# Shaping a minibinder against the RRM domain of RBM19

The starting design is a 72-residue minibinder with three helices, and the modelling cannot say with confidence how it sits on its target, the RRM domain of human probable RNA-binding protein 19. All structures and binding effects described here are computed, not measured.

Target sequence: TVILVKNLPAGTLAAQLQETFGHFGSLGRVLLPEGGITAIVEFLEPLEARKAFRHLAYSKFHHVPLYLEWAPV

Starting binder sequence: SPRAERVMRQFVRQFAELVYEKLAGRPPSDAVLDRVVDEVMAEARRRGPAFDYDAAIVETKRRVREAVAAEQ

Structure prediction before any mutation:
């Protein structure tokens, strides 16, 4: 189950996303190119992804709201 | 801009690899990834500024599905 993470501040690190999203479960791949503002976060378990989506959608990440979308395969 | 293109190219490559593994159950070859990335980025250049990350995701999924099907 894959979440598209938009509206990231410039300079965001993949490790920061791993920390934030990892509180909700085991992550697969976290894809954020250097300098990018859009990322992909993969969860290994669908229920954990749904919980993260609900809790983190429009939440503040370094004072900027996160925009989340589902990126189904 | 060249920097924005490089960032999007890296995003497309990583996403294509993820989608391919989910569809095929195995990692793609570098040759398949390079082809998919080249095709998506060519489409991005054709469409210009309207080609955003949502479009890149749709196009990448389509190209990966075609690549997997061609290997069967």
């Amino acid at each position: 189950t894959v979440i598209l993470v938009k509206n990231l501040p410039a300079g965001t690190l993949a490790a920061q996303l791993q920390e934030t999203f990892g509180h909700f479960g085991s992550l697969g791949r976290v894809l954020l190119p250097e300098g990018g503002i859009t990322a992909i976060v993969e969860f290994l378990e669908p229920l954990e992804a749904r919980k993260a989506f609900r809790h983190l959608a429009y939440s503040k990440f370094h004072h900027v709201p996160l925009y989340l979308e589902w990126a189904p395969v | 801009s060249p920097r924005a293109e490089r960032v999007m190219r890296q995003f497309v490559r990583q996403f294509a690899e993820l989608v391919y593994e989910k569809l095929a159950g195995r990692p793609p070859s570098d040759a398949v990834l390079d082809r998919v990335v080249d095709e998506v980025m060519a489409e991005a250049r054709r469409r210009g500024p309207a080609f955003d990350y949502d479009a890149a995701i749709v196009e990448t999924k389509r190209r990966v599905r075609e690549a997997v099907a061609a290997e069967q």

Each design changes the parent, meaning the best design so far, and is compared with it. Residues belong to the binder unless assigned to the target.

## Helices 1 and 3

Phe11, in helix 1, has no reliable contacts while the pose is uncertain. Does changing phenylalanine 11 to leucine strengthen predicted binding?

Result: No, predicted binding gets weaker, and the parent stays. The pose remains uncertain, so contacts cannot explain the drop.

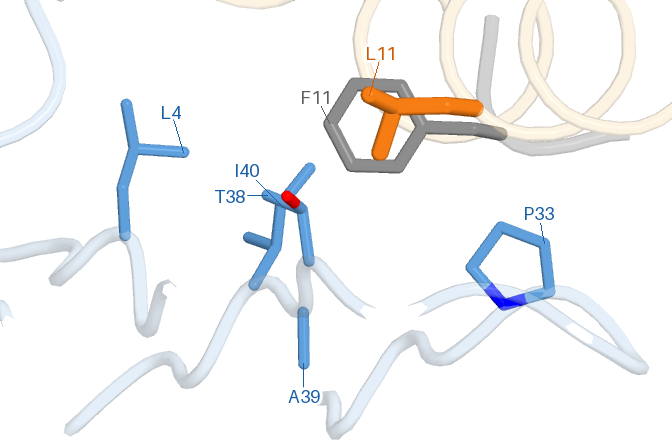
Phe11 to leucine near target Leu4, Pro33, Thr38, Ala39 and Ile40, with the old side chain gray, the new one orange and target residues blue. Each close-up shows one of several predicted models, with close polar atoms joined by dashes; the text goes by what most predictions agree on, which may be fewer bonds.

Arg65, in helix 3, also has no dependable partner. Does arginine 65 to alanine weaken or strengthen the modelled grip?

Result: Neither; the modelled grip is essentially unchanged, and the parent stays. With no settled pose either way, this says little about the position.

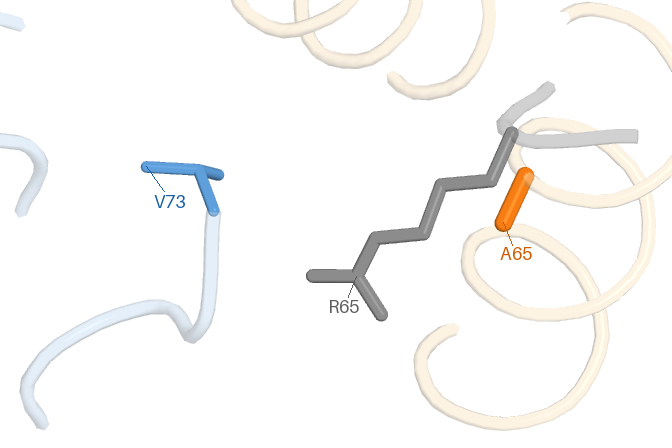
Arg65 to alanine, with target Val73.

The contacts of Lys22, in helix 1, are equally uncertain. What is the impact of lysine 22 to tyrosine?

Result: Predicted binding strength decreases, so lysine stays. No trustworthy pose emerges to show why.

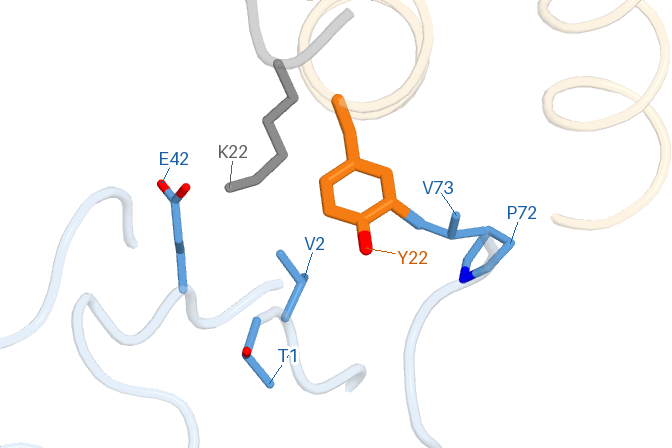
Lys22 to tyrosine, with target Thr1, Val2, Glu42, Pro72 and Val73.

Lys61, in helix 3, likewise has no established contact. Does lysine 61 to valine tend to improve or spoil binding?

Result: It greatly improves predicted binding, and this design becomes the parent. The binder now has a definite pose, with Val61 against Pro72 in a target loop. A compact, nonpolar side chain probably suits the proline ring better than a long, charged one.

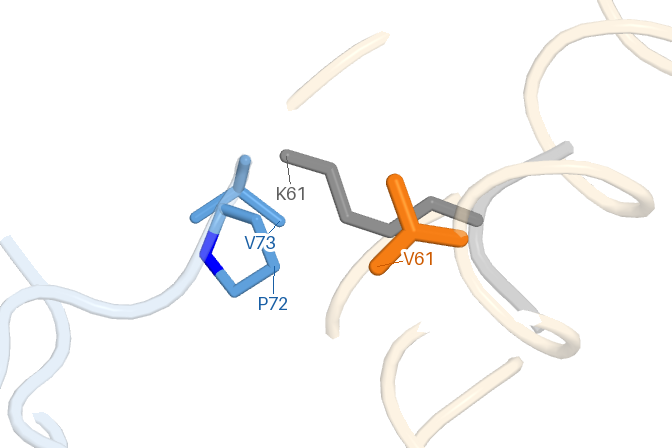
Lys61 to valine, with target Pro72 and Val73.

## Helix 1 and the target's strands and loops

In helix 1, Glu17 only grazes target Arg29, while Glu21 forms a salt bridge with it. Do glutamate 17 to lysine and glutamate 21 to proline together strengthen predicted binding?

Result: No, predicted binding gets much weaker, and both are discarded. Lys17 still grazes target Arg29, but the salt bridge is gone and Val7 leaves target Pro33. Lysine brings a like charge toward the arginine and proline can disrupt a helix, so either could be responsible.

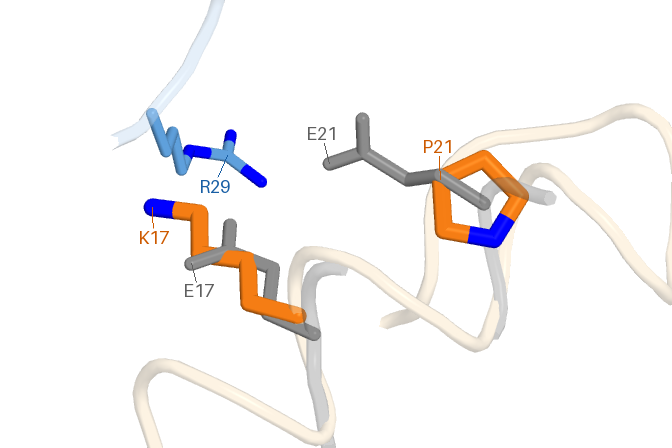
Glu17 to lysine and Glu21 to proline, with target Arg29.

Val7, early in helix 1, rests against target loop residues Pro33 and Glu34. Does valine 7 to glutamine weaken or strengthen the modelled grip?

Result: It weakens the modelled grip, so the parent stays. Gln7 only brushes target Glu34, and Arg3 loses its salt bridge to that residue. The polar side chain seems a poorer cover for the loop.

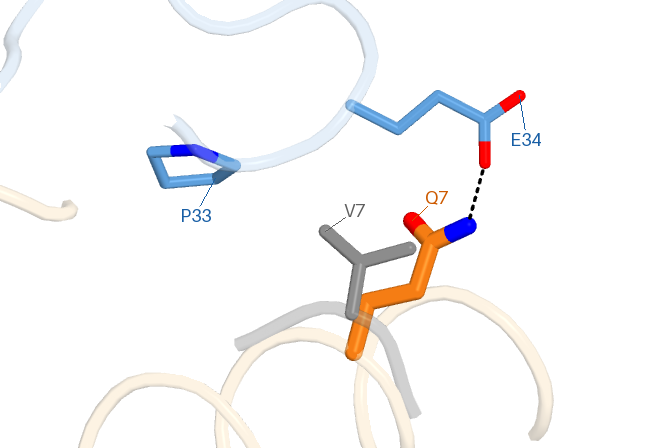
Val7 to glutamine, with target Pro33 and Glu34.

Gln14, in helix 1, lies against target Leu31, while Glu59, in helix 3, has no lasting target contact. What is the impact of glutamine 14 to glutamate with glutamate 59 to phenylalanine?

Result: Predicted binding strength is essentially unaffected, and neither is kept. Glu14, similar in shape to glutamine, preserves the contact, and Phe59 finds no partner.

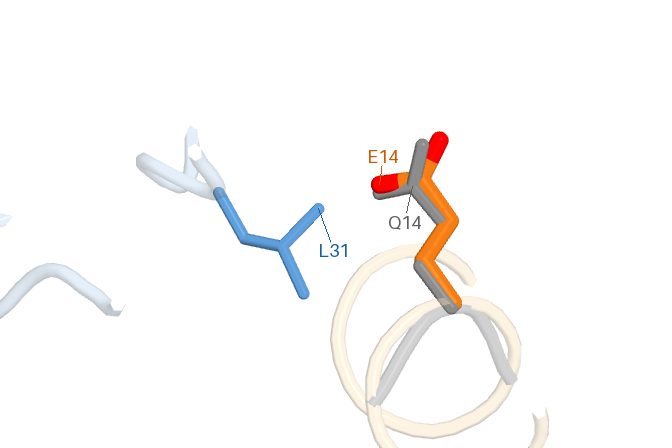
Gln14 to glutamate, with target Leu31.

Leu18, in helix 1, packs against the target's strand residues Arg29 and Glu42. Does leucine 18 to glutamine tend to improve or spoil binding?

Result: It badly spoils predicted binding, so leucine stays. The pose becomes uncertain again. Although both target partners are charged, their side chains have hydrocarbon stems, which leucine probably covers better than glutamine.

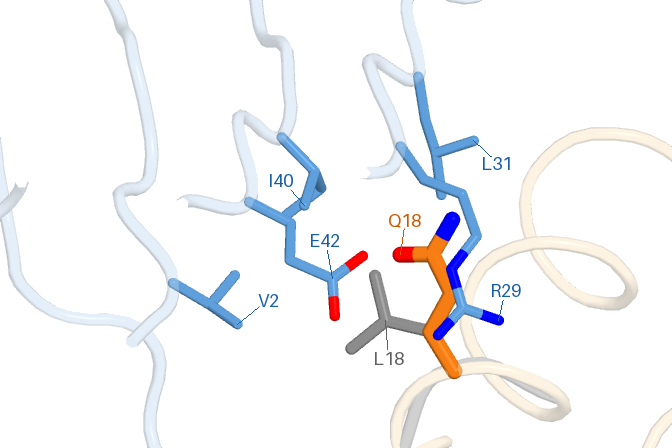
Leu18 to glutamine, overlaid on the parent's pose, with target Val2, Arg29, Leu31, Ile40 and Glu42.

## Around target Pro33

Tyr53, in helix 3, leans on target Pro33. Does tyrosine 53 to valine strengthen predicted binding?

Result: No, predicted binding stays about the same, and tyrosine is retained. Val53 meets target Thr38 instead, apparently trading one contact for a comparable one.

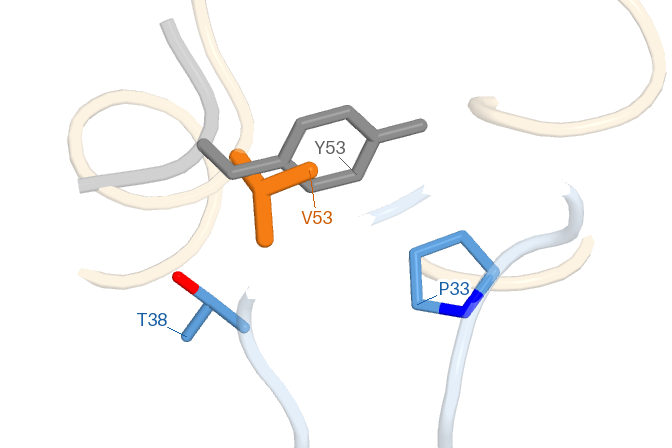
Tyr53 to valine, with target Pro33 and Thr38.

Back in helix 1, Val7 touches target Pro33 and Glu34. Does valine 7 to phenylalanine weaken or strengthen the modelled grip?

Result: It weakens the modelled grip greatly, and the parent stays. No reliable pose remains. The rigid ring may be too bulky beside this loop.

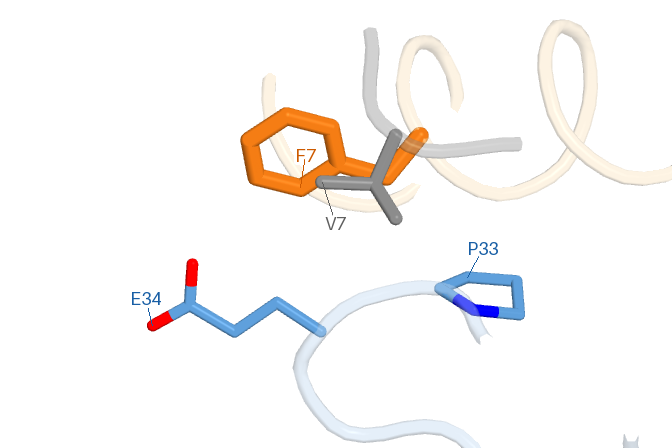
Val7 to phenylalanine, with target Pro33 and Glu34.

## Target Arg29, Glu42 and Pro72

Leu18 sits against target Arg29 and Glu42. What is the impact of leucine 18 to tyrosine?

Result: Predicted binding strength decreases sharply, so leucine stays. Tyr18 keeps both partners, reaches target Leu31 and hydrogen-bonds to target Glu42, but the binder shifts. Phe15 gains target Val73 and Tyr53 gains target Thr38, while Arg3 and Val7 lose the target's Pro33–Glu34 loop and Asp54 approaches the like-charged target Glu69. Together with the glutamine design, this suggests that the site prefers leucine's size and nonpolar character.

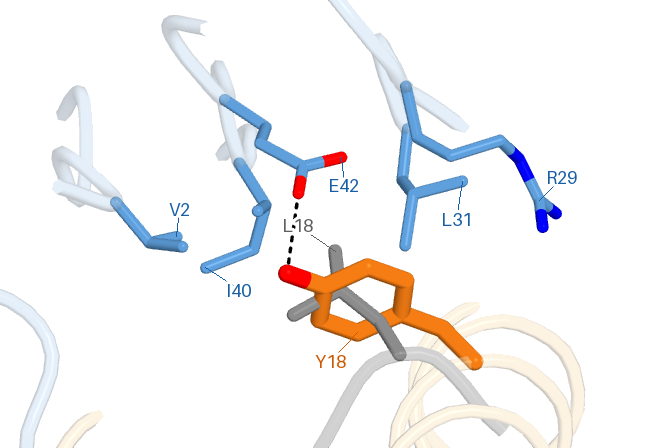
Leu18 to tyrosine, with target Val2, Arg29, Leu31, Ile40 and Glu42.

In the current parent, Arg65 hydrogen-bonds to the backbone of target Pro72. Does arginine 65 to tryptophan tend to improve or spoil binding?

Result: It badly spoils predicted binding and is discarded. The pose turns uncertain, perhaps through the lost hydrogen bond or the added bulk. Alanine made little difference here earlier, but that parent had no settled pose to lose.

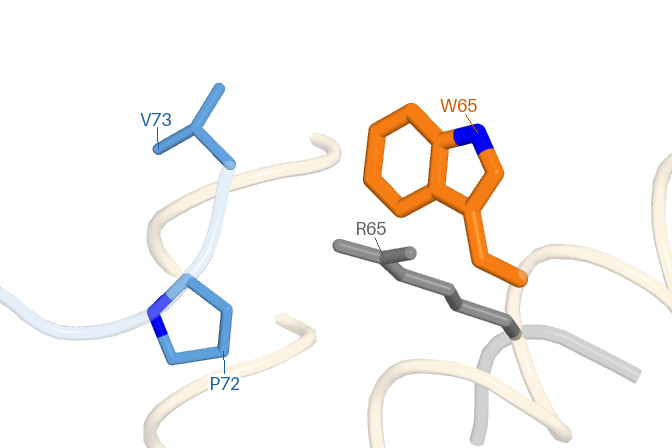
Arg65 to tryptophan, with target Pro72 and Val73.

Glu17 skims target Arg29, and Glu21 pairs with its charge. Do glutamate 17 to tyrosine and glutamate 21 to aspartate together strengthen predicted binding?

Result: No, predicted binding gets weaker, and neither is kept. Tyr17 still skims the arginine and Asp21 keeps the salt bridge. However, Phe11 and Phe15 lose target Leu31, Tyr53 loses target Pro33, and Asp54 nears target Glu69. The lost packing may explain the drop, though it cannot be traced to one change.

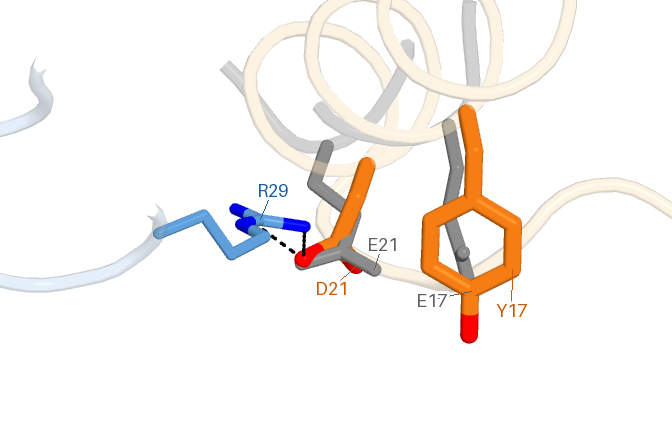
Glu17 to tyrosine and Glu21 to aspartate, with target Arg29.

## Helix 2

Val37, in helix 2, makes no consistent contact with the target. Does valine 37 to alanine weaken or strengthen the modelled grip?

Result: It strengthens the modelled grip, and this design becomes the parent. Ala37 makes no steady contact either, so the interface offers no explanation. Alanine favors helices more than valine does and might steady the fold.

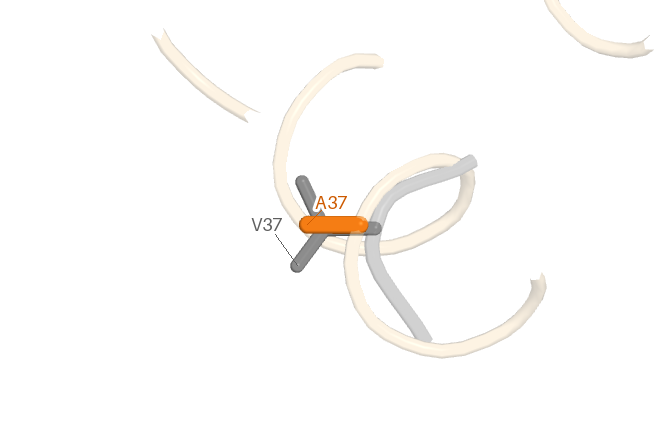
Val37 to alanine, with no target residue close enough to draw.

## The target-facing sides of helices 1 and 3

Arg3, near the start of helix 1, forms a salt bridge with target Glu34. What is the impact of arginine 3 to glutamine?

Result: Predicted binding strength is essentially unaffected, and the parent stays. Gln3 has no lasting contact, so this bridge seems to contribute little, as is common for exposed charge pairs.

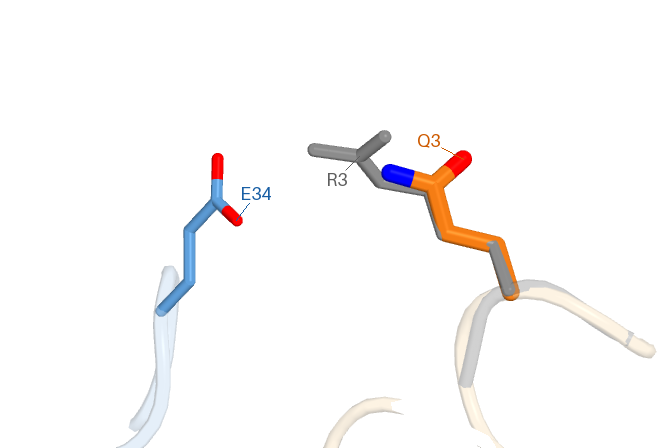
Arg3 to glutamine, with target Glu34.

Phe15, in helix 1, covers the target's strand residues Leu31 and Ile40. Does phenylalanine 15 to tryptophan tend to improve or spoil binding?

Result: It seems to do neither in the predictions, so phenylalanine stays. Trp15 keeps both partners and adds target Val2, Ala71 and Val73, while Lys22 loses target Val73. The larger ring fits, but its gains may be offset by that loss.

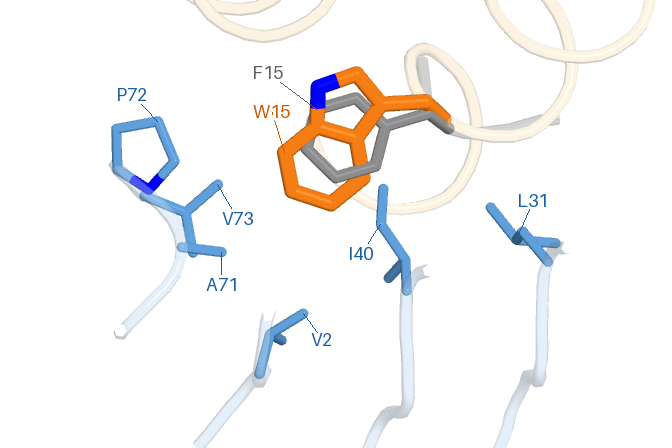
Phe15 to tryptophan, with target Val2, Leu31, Ile40, Ala71, Pro72 and Val73.

Val7 rests on target Pro33 and Glu34, and Asp54, in helix 3, forms a salt bridge with target Lys6. Do valine 7 to glutamine and aspartate 54 to isoleucine together strengthen predicted binding?

Result: Yes, they strengthen predicted binding, and both are kept. Gln7 only brushes target Glu34, while Ile54 packs against target Leu4 and Lys6. Tyr53 gains target Thr38, and Ile57 moves from target Leu4 to target Ile40. Nonpolar packing on the strands may be worth more than the salt bridge. Gln7 alone hurt an earlier parent, but Ile54 is never tested alone, so the credit stays with the pair.

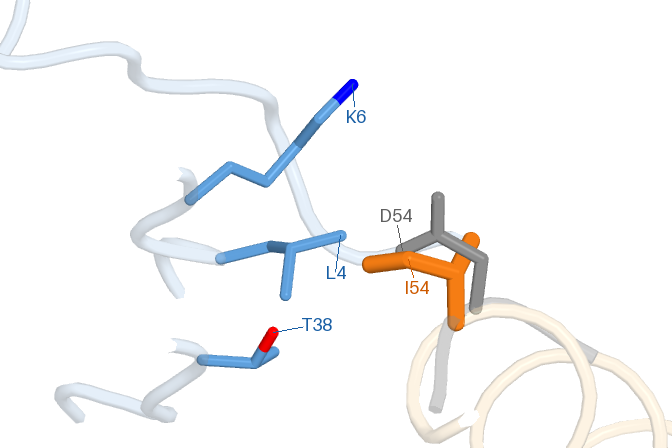
Asp54 to isoleucine, with target Leu4, Lys6 and Thr38.

## What this target wants

The best design carries Gln7, Ala37, Ile54 and Val61. It has a confidently modelled interface and is predicted to bind far better than the start.

Best binder sequence: SPRAERQMRQFVRQFAELVYEKLAGRPPSDAVLDRVADEVMAEARRRGPAFDYIAAIVETVRRVREAVAAEQ

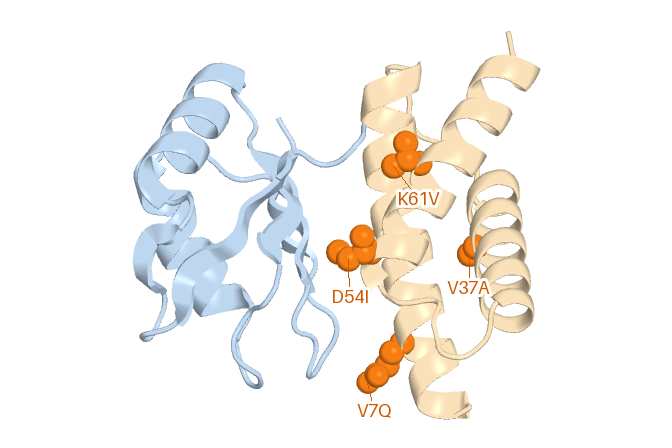
The whole complex, with the target pale blue, the binder pale orange and side chains that differ from the start as orange spheres.

The predictions favor a largely nonpolar face built from helices 1 and 3. In helix 1, the aromatic Phe11 and Phe15 cover target Leu31 and Ile40, with Gln14 alongside. Leucine is the preferred residue at 18, against target Val2, Arg29 and Glu42, and Val19 meets target Val73. In helix 3, aliphatic side chains suit position 61 on target Pro72, the clearest single gain, and appear to suit 54 on target Leu4 and Lys6. Ile57 bridges target Ile40 and Pro72.

Polar contacts complete the modelled interface. Glu21 pairs with target Arg29, Lys22 pairs with target Glu42 and hydrogen-bonds to target Thr1, and Arg65 reaches the backbone of target Pro72. Away from the interface, alanine is favored over valine at 37, while positions 3, 14, 53 and 59 tolerate the changes tried.

The predictions argue against lysine at 61, glutamine or tyrosine at 18, bulky rings at 7 and 65, and either paired replacement of Glu17 and Glu21. Leucine at 11 and tyrosine at 22 also fare worse, though only a parent without a settled pose tests them. Above all, they favor side chains that fit without unseating their neighbors, since extra contacts alone do not bring better predicted binding.